# Substitutions in a minibinder against DnrV

The target was DnrV, an anthracycline biosynthesis protein from actinomycetes; the sequence used may represent a single domain. Its binding site combined a largely hydrophobic set of strands with neighbouring loops and a short helix.

Target sequence: MTRFAPGAPAWFDLGSPDVAASADFYTGLFGWTATVVSDPGAGGYTTFSSDGKLVAAVARHQIDTPYHRPYGPGNDQHGMPAIWTVYFATDDADALTKRVETAGGEVIMTPMDVLGLGRMAVFADPAGAAFAVWRKGVMEGAEVTGVPGSVGWVELVTDGIGAARDFYPATLGLAPADTGLKGVTDPVWHIGDTPVAGTQELGVTGAVRPHWAVLFAVHDCDATVRRAVELGGSVENEPADTPRGRRADLLDPHGAGFSVVELREGYPAAAGGAS

Starting minibinder, 75 residues: GHRLTIEKLSLDIFKIILLNLDTGEEVIFYFNRDEGKFYKDGVEYTVEDESVRIKILYFLNVKYLFGIKEFTFEI

Here is the predicted structure of the unmutated complex.
């Protein structure tokens, strides 16, 4: 199947020290249904569905590295960190590993098969933003994106935008395009003519280390923020209008950063890039 | 460089064999995923090389890593 072209953000999962607590937070926030994968070999991997469609997952992590604390040591108040991971689609994780090495990235985890479901690897770009890749097998990725209740956007948050402009075309095949729009940090990353990811400067969302951020589409950004706070999350940036939509930047109860966005219908992803 | 071998012993216990390809020295230790801790000879163990430690932790925390595979890290 070709649901996701190579380089497209295809899957999103949360590494959490407490899967049940994280599942309570996100199901309470987005109205998701949580399902524990029954295979004992899946280690309690828990998928999230929105209206019966697979949108994300959470897995148990007991891991604390710099890649897991993009918002800095202040997350120590939450104990062991949690982090959202973006998986970009690839046709060949092994060939991609060589391109990452050649392009000056770091190979954190070399390609490996995952229970016959697909093949993954983990890399960092030259500025230290970690990302995963997924070569599909029977598991292709999220069943829905771009609508309320699903991931609506992803962003590279970095202080190394220049290096990223060379790295991502050479690796994931993402083409940078500049919108020239006020209030938008360029580039917007494209596959062909399709915008698939954004860029943000480090520090704007409260982050102090480069990473890939996940933005969940919602019907009502302000109401979602109030609900997130009620559920034990915290606010890094209050709701504000942006060209892509009304947006807020949040931390979950374990310090995992995520954003919510009311996606602006008809947002011209390449409006500035054609000039 | 190093060669990393991870063998799953149970849902939460992993055996790690770390071979230094330059010296031929081999270290065998264990990870308890429930605790987030390494053990060698029954005592809590610290992997001294931070880059190696990070790579090991990523492999150990992959949700579907139930078929242990041999990997080589180049430094």
């Amino acid at each position: 199947m070709t649901r996701f072209a190579p380089g497209a953000p295809a899957w999103f999962d949360l590494g959490s020290p407490d899967v049940a607590a994280s599942a309570d937070f996100y199901t309470g926030l987005f109205g998701w249904t949580a399902t524990v994968v029954s295979d004992p070999g899946a280690g309690g991997y828990t998928t999230f569905s929105s209206d019966g469609k697979l949108v994300a997952a959470v897995a148990r992590h007991q891991i604390d590295t710099p890649y897991h604390r993009p918002y800095g040591p202040g997350n120590d108040q939450h104990g062991m960190p949690a982090i959202w991971t973006v998986y970009f689609a690839t046709d060949d994780a092994d060939a991609l590993t060589k391109r990452v090495e050649t392009a000056g990235g770091e190979v954190i985890m070399t390609p490996m098969d995952v229970l016959g479901l697909g093949r993954m690897a983990v890399f960092a770009d030259p500025a230290g933003a970690a990302f995963a890749v997924w070569r599909k097998g029977v598991m292709e990725g999220a069943e829905v994106t771009g609508v309320p209740g699903s991931v609506g956007w992803v962003e590279l948050v970095t202080d190394g935008i220049g290096a990223a402009r060379d790295f991502y075309p050479a690796t994931l095949g993402l083409a940078p395009a500049d919108t020239g729009l006020k209030g938008v940090t360029d580039p917007v990353w494209h596959i062909g003519d399709t915008p698939v990811a954004g860029t943000q400067e480090l520090g704007v969302t409260g982050a102090v280390r480069p990473h890939w951020a996940v933005l969940f589409a919602v019907h009502d950004c302000d109401a979602t923020v109030r609900r997130a706070v009620e559920l034990g999350g915290s606010v890094e940036n209050e709701p504000a209008d942006t060209p892509r939509g009304r947006r807020a930047d949040l931390l979950d109860p374990h310090g995992a950063g995520f954003s919510v966005v009311e996606l602006r219908e008809g947002y011209p992803a390449a409006a500035g890039g054609a000039s | 460089g190093h060669r990393l071998t991870i063998e799953k012993l149970s849902l939460d216990i992993f055996k790690i064999i770390l071979l230094n390809l330059d010296t031929g020295e081999e270290v065998i230790f264990y990870f308890n995923r429930d605790e987030g801790k390494f053990y060698k000879d029954g005592v809590e163990y610290t992997v001294e090389d931070e880059s190696v430690r990070i790579k090991i932790l990523y492999f150990l925390n992959v949700k579907y890593l139930f078929g242990i595979k041999e990997f080589t890290f180049e430094i």

All complexes were modelled and all binding outcomes predicted from them, with nothing measured.

Initially, the binder's helix lay against target strand residues Ile108, Met109, Met112 and Val122, while binder loop residue Asp34 formed a salt bridge with target Arg60. Each variant was made from, and compared with, the best design so far, called the baseline.

## Tyr58Ala

Tyr58Ala was predicted to impair binding and was dropped. From the binder's helix, Tyr58 had rested against target Tyr67, His68, Ile108 and Val122. The alanine variant could not be placed reliably on the target, probably because a methyl group cannot span the target's helix and strands as the ring did.

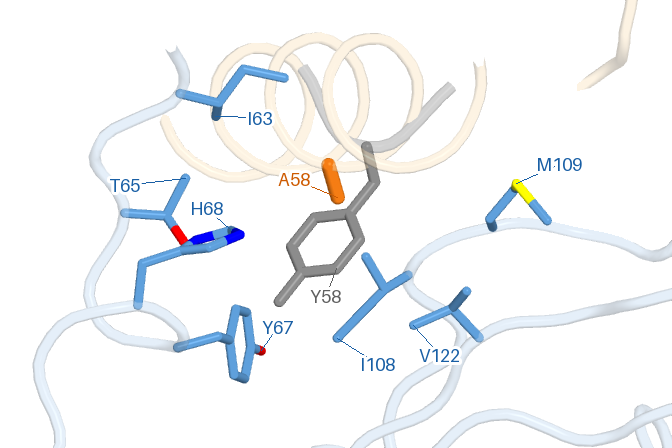
Tyr58Ala, with the old side chain gray, the new one orange and target residues including Tyr67, His68, Ile108 and Val122 blue. Here and below, any dashes link polar atoms that lie close in one sampled model; a bond that most other predictions lack is treated as absent in the text.

## Glu50Ser/Leu57Val

Glu50Ser/Leu57Val scored below the baseline. In the binder's helix, Glu50 had only grazed target Pro66, whereas Leu57 had leaned on target Ile63. No dependable complex emerged. Valine's shorter reach and lower helix propensity may have mattered, but neither substitution was tested alone.

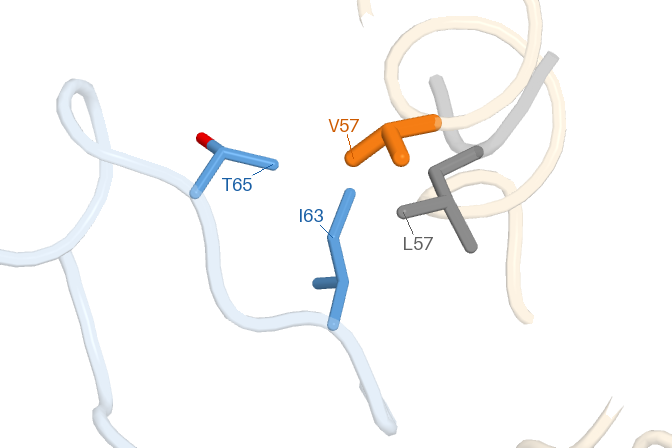
Leu57Val overlaid on the earlier design's pose, beside target Ile63 and Thr65.

## Arg33Phe

Arg33Phe was predicted to improve binding and joined the baseline. Arginine in this binder loop had made only glancing contact with target Gly43, Arg60 and Gln62, while phenylalanine settled against Arg60 and Gln62. The ring plausibly offered those side chains a flat surface while removing a positive charge near the target's arginine.

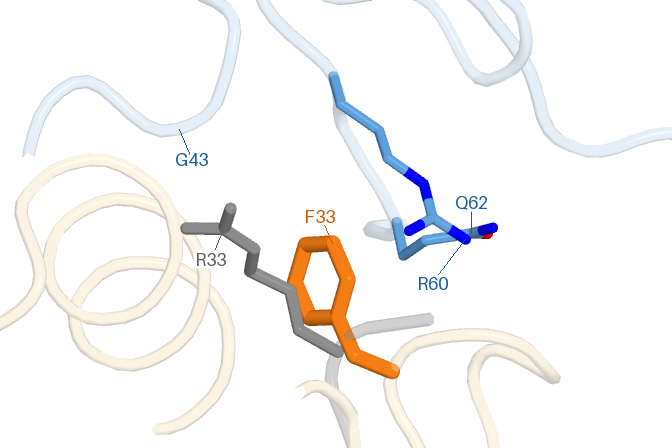
Arg33Phe with target Gly43, Arg60 and Gln62.

## Phe33Gly/Phe66Val

Phe33Gly/Phe66Val was a far poorer predicted binder. Binder Phe33 had covered target Arg60 and Gln62, and Phe66, in the binder's helix, had met target Val114 and Leu115. Without these rings the binder's position was uncertain. Lost packing was a likely cause, though each ring's share was unknown.

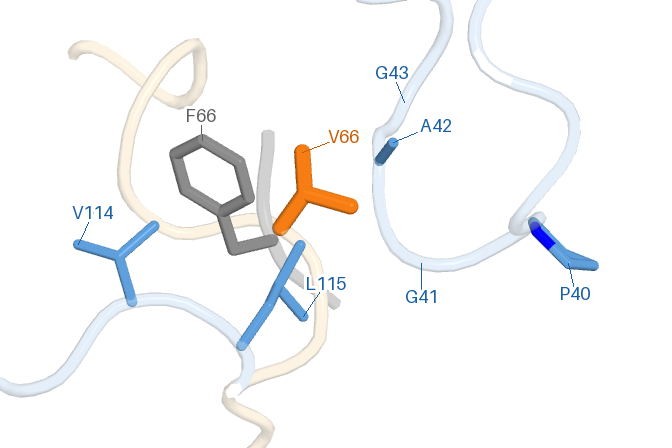
Phe66Val with target Pro40 through Gly43, Val114 and Leu115.

## Phe31Leu/Leu57Phe

Phe31Leu/Leu57Phe scored far below the baseline. Binder strand residue Phe31 had brushed target Gln62, and binder Leu57 had contacted target Ile63. The variant had no convincing bound arrangement. Both smaller and larger replacements for Leu57 had now fared poorly, suggesting a size preference, although each came with another substitution.

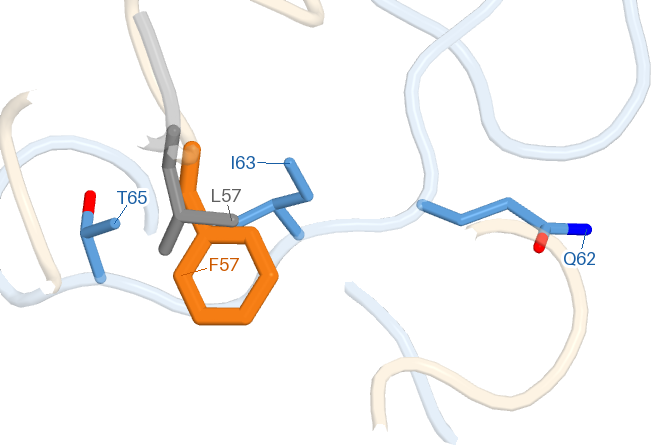
Leu57Phe near target Gln62, Ile63 and Thr65.

## Phe73Ala

Phe73Ala was predicted to be helpful and was carried forward with Arg33Phe. Neither side chain, on the binder's last strand, touched the target consistently. Elsewhere, binder Gly67 gained a backbone-to-backbone hydrogen bond with target Gly41. Removing bulk may have let the binder settle differently, but local contacts offered no explanation.

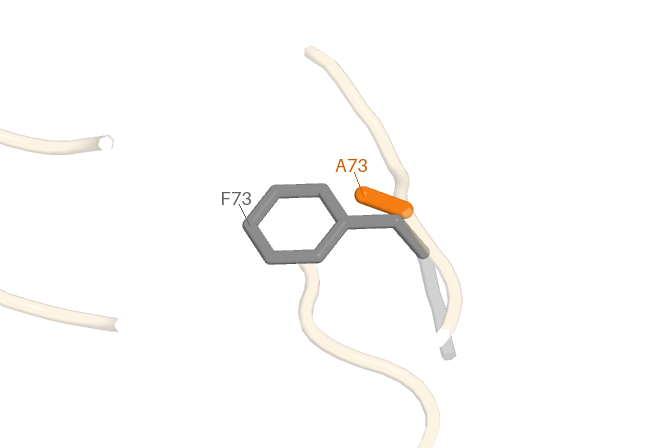
Phe73Ala, with no target residue near enough to draw.

## Asp12Tyr

Asp12Tyr was predicted to impair binding severely. The binder's loop aspartate had formed a salt bridge with target Arg60, which tyrosine scarcely reached. The hydrogen bonds from binder Tyr64 to target Arg60 and from binder Gly67 to target Gly41 also vanished. New packing of binder Ile68 against target Leu115 apparently could not offset the loss of charge pairing and hydrogen bonding.

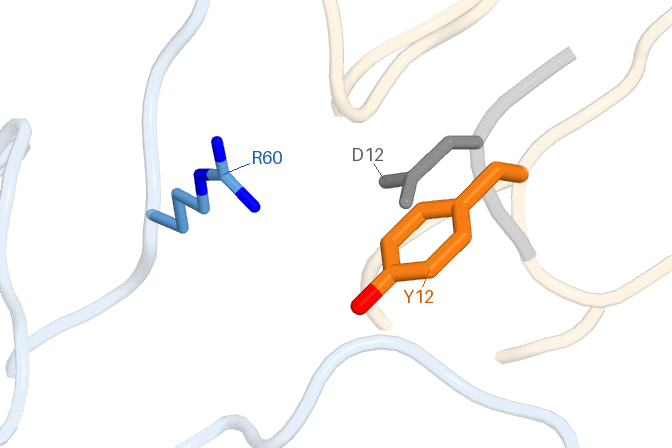
Asp12Tyr beside target Arg60.

## Tyr58His/Leu65Tyr

Tyr58His/Leu65Tyr, both in the binder's helix, gave a much poorer predicted binder. Histidine kept Tyr58's contacts with target Ile63, Ile108, Met109 and Val122 but lost target His68. Binder Leu65 had touched target Ala59 and hydrogen-bonded through its backbone to target Gly43. Tyrosine retained these contacts, adding packing against target Ala42, Gly43 and Arg60 and hydrogen bonds to the Ala42 and Arg60 backbones. A broader interface was therefore no guarantee of improvement, and the contacts did not clearly explain the drop.

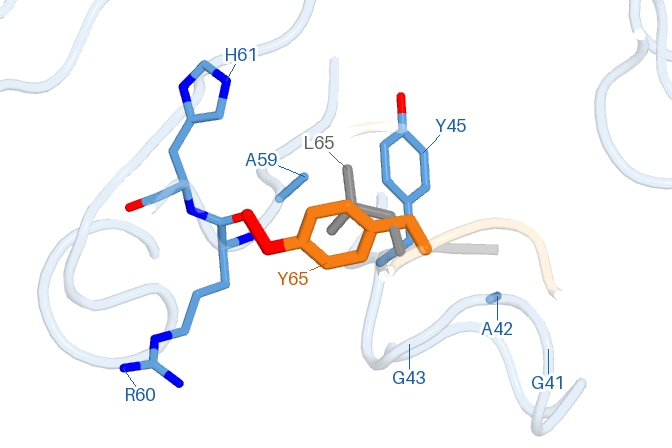
Leu65Tyr among target Ala42, Gly43, Tyr45, Ala59 and Arg60.

## Tyr64Phe

Tyr64Phe was predicted to be roughly neutral and was not adopted. The binder's helix tyrosine had packed against and hydrogen-bonded to target Arg60, whereas phenylalanine merely skimmed target Gly41. Binder Tyr58 gained contact with target Tyr67, and binder Leu65 lost target Ala59. The hydroxyl thus appeared dispensable.

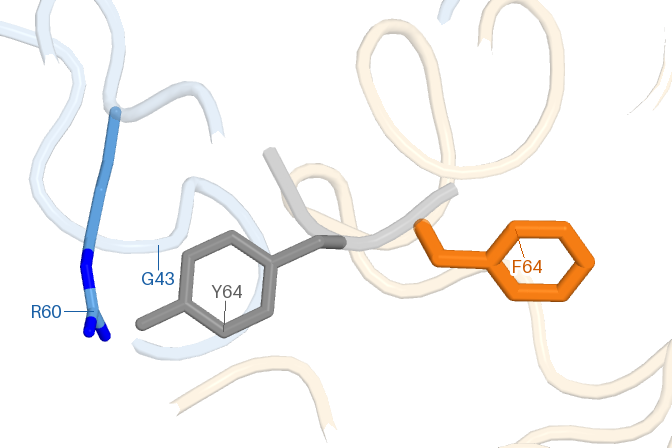
Tyr64Phe with target Gly43 and Arg60.

## Phe33His/Ile54Val

Phe33His/Ile54Val was predicted to be harmful. Binder Phe33 had lain across target Arg60, His61 and Gln62, with a backbone hydrogen bond to Gln62; histidine kept only the Gln62 packing. In the binder's helix, Val54 preserved isoleucine's contacts with target Thr65 and Tyr67, though Tyr58 lost target Met109. The smaller, more polar ring at position 33 seemed the likelier cause, but was not isolated.

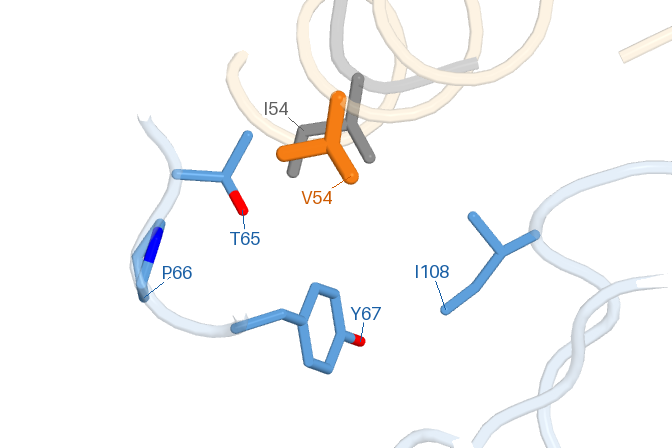
Ile54Val near target Thr65, Pro66, Tyr67 and Ile108.

## Phe33Tyr/Phe59Gly

With Phe33Tyr/Phe59Gly, the design scored far below the baseline. Binder Phe33 had engaged target Arg60 through Gln62, and binder Phe59 had nestled against target Met109 and Met112. The variant's placement was too uncertain to assign contacts. Glycine removes a ring well suited to methionine and tends to destabilize helices, although the added hydroxyl at position 33 may also have contributed.

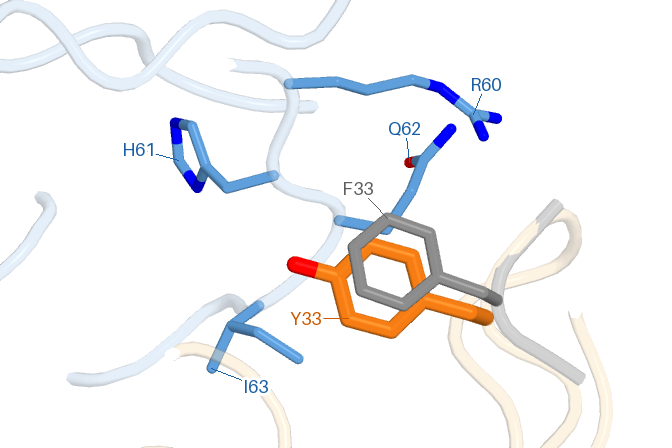
Phe33Tyr with target Arg60, His61, Gln62 and Ile63.

## Gly36Leu

Gly36Leu was predicted to be very harmful. The binder's strand glycine had hardly touched target Gln62, while leucine pressed against both it and target Met80. Binder Ser51 and Tyr64 gained hydrogen bonds to target Glu106 and Gln62, respectively. However, binder Phe33 lost target Arg60 and His61, and binder Asp34 lost its salt bridge to Arg60. The added bulk probably dislodged this binder loop.

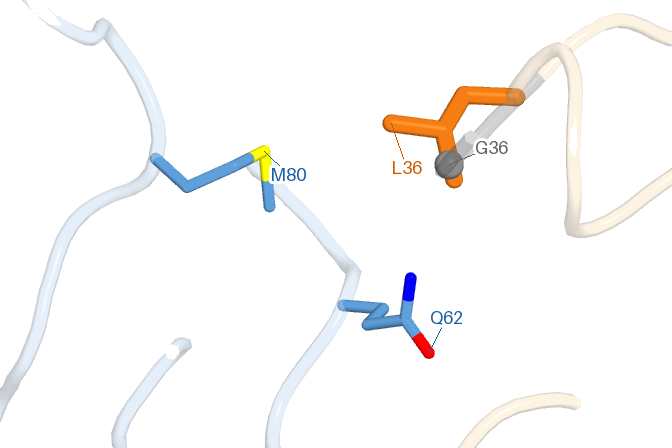
Gly36Leu beside target Gln62 and Met80.

## Lys63Met/Phe71His

Lys63Met/Phe71His was predicted to improve binding greatly, and both substitutions were kept. In the preceding baseline, neither the binder's helix Lys63 nor its strand Phe71 had contacted the target steadily. Both replacements packed against target Met112, as did binder Ile68. Binder Leu11 also reached target Ala42, and binder Tyr64 exchanged its hydrogen bond to target Arg60 for a backbone one with target Gly43. Enclosing the hydrophobic Met112 plausibly outweighed the losses, which included binder Ile54's contact with target Tyr67 and binder Gly67's bond to target Gly41. Neither substitution could be credited alone.

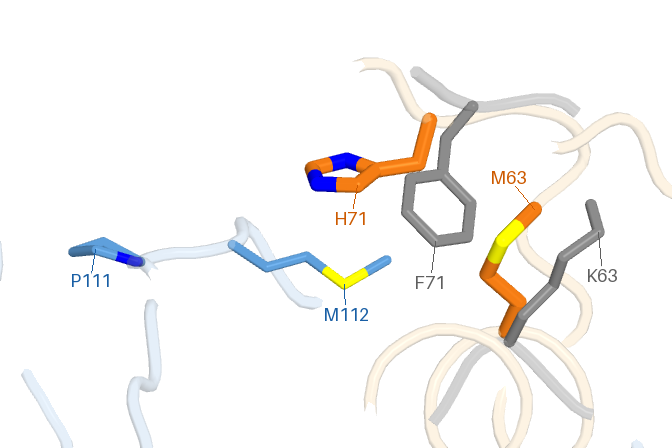
Lys63Met/Phe71His with target Pro111 and Met112.

## Val62Thr/His71Thr

Val62Thr/His71Thr was a poorer predicted binder and was set aside. Val62, in the binder's helix, had touched target Met109, Met112 and Met120; threonine lost Met120. Binder Thr71 still reached target Met112. Among other shifts, binder Phe33 lost target Arg60, while binder Lys55 gained target Ile108. A hydroxyl among methionines may have been unfavorable, but the paired change left this uncertain.

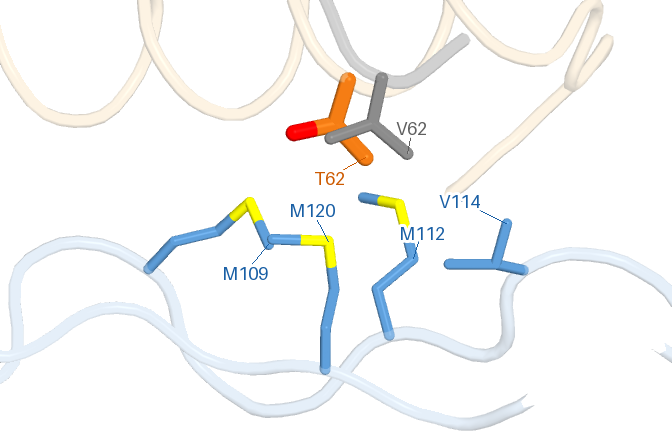
Val62Thr among target Met109, Met112, Val114 and Met120.

## Arg33Phe/Lys63Met/Phe71His/Phe73Ala

The best design carried these four substitutions. It scored far above the start and had a confidently modelled interface.

Final sequence: GHRLTIEKLSLDIFKIILLNLDTGEEVIFYFNFDEGKFYKDGVEYTVEDESVRIKILYFLNVMYLFGIKEHTAEI

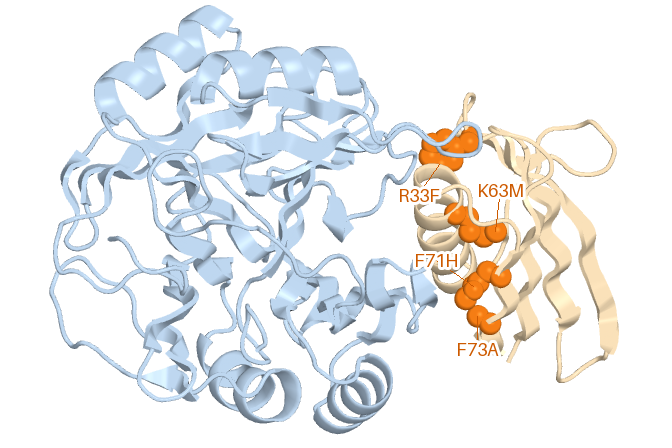
The whole final complex, with the target pale blue, the binder pale orange and side chains differing from the start as orange spheres.

## What DnrV wanted from a binder

The predictions favored a hydrophobic helix face against the target's strands. Binder Tyr58 bridged target His68 and the patch around Ile108, while binder Phe59 and Val62 covered the methionines. Binder Met63 and His71, introduced together, added packing around target Met112. Paired variants also supported keeping binder Leu57 beside target Ile63 and an aromatic residue at binder position 66.

Around target Arg60 and Gln62, the models favored phenylalanine at binder position 33, acidic residues at 12 and 34, and glycine over leucine at 36. Binder position 64 did not need its hydroxyl, and alanine was preferred to phenylalanine at 73, away from the interface. The predictions argued against stripping interface rings, placing a hydroxyl at position 62, or gaining contacts at the expense of the salt bridges to target Arg60.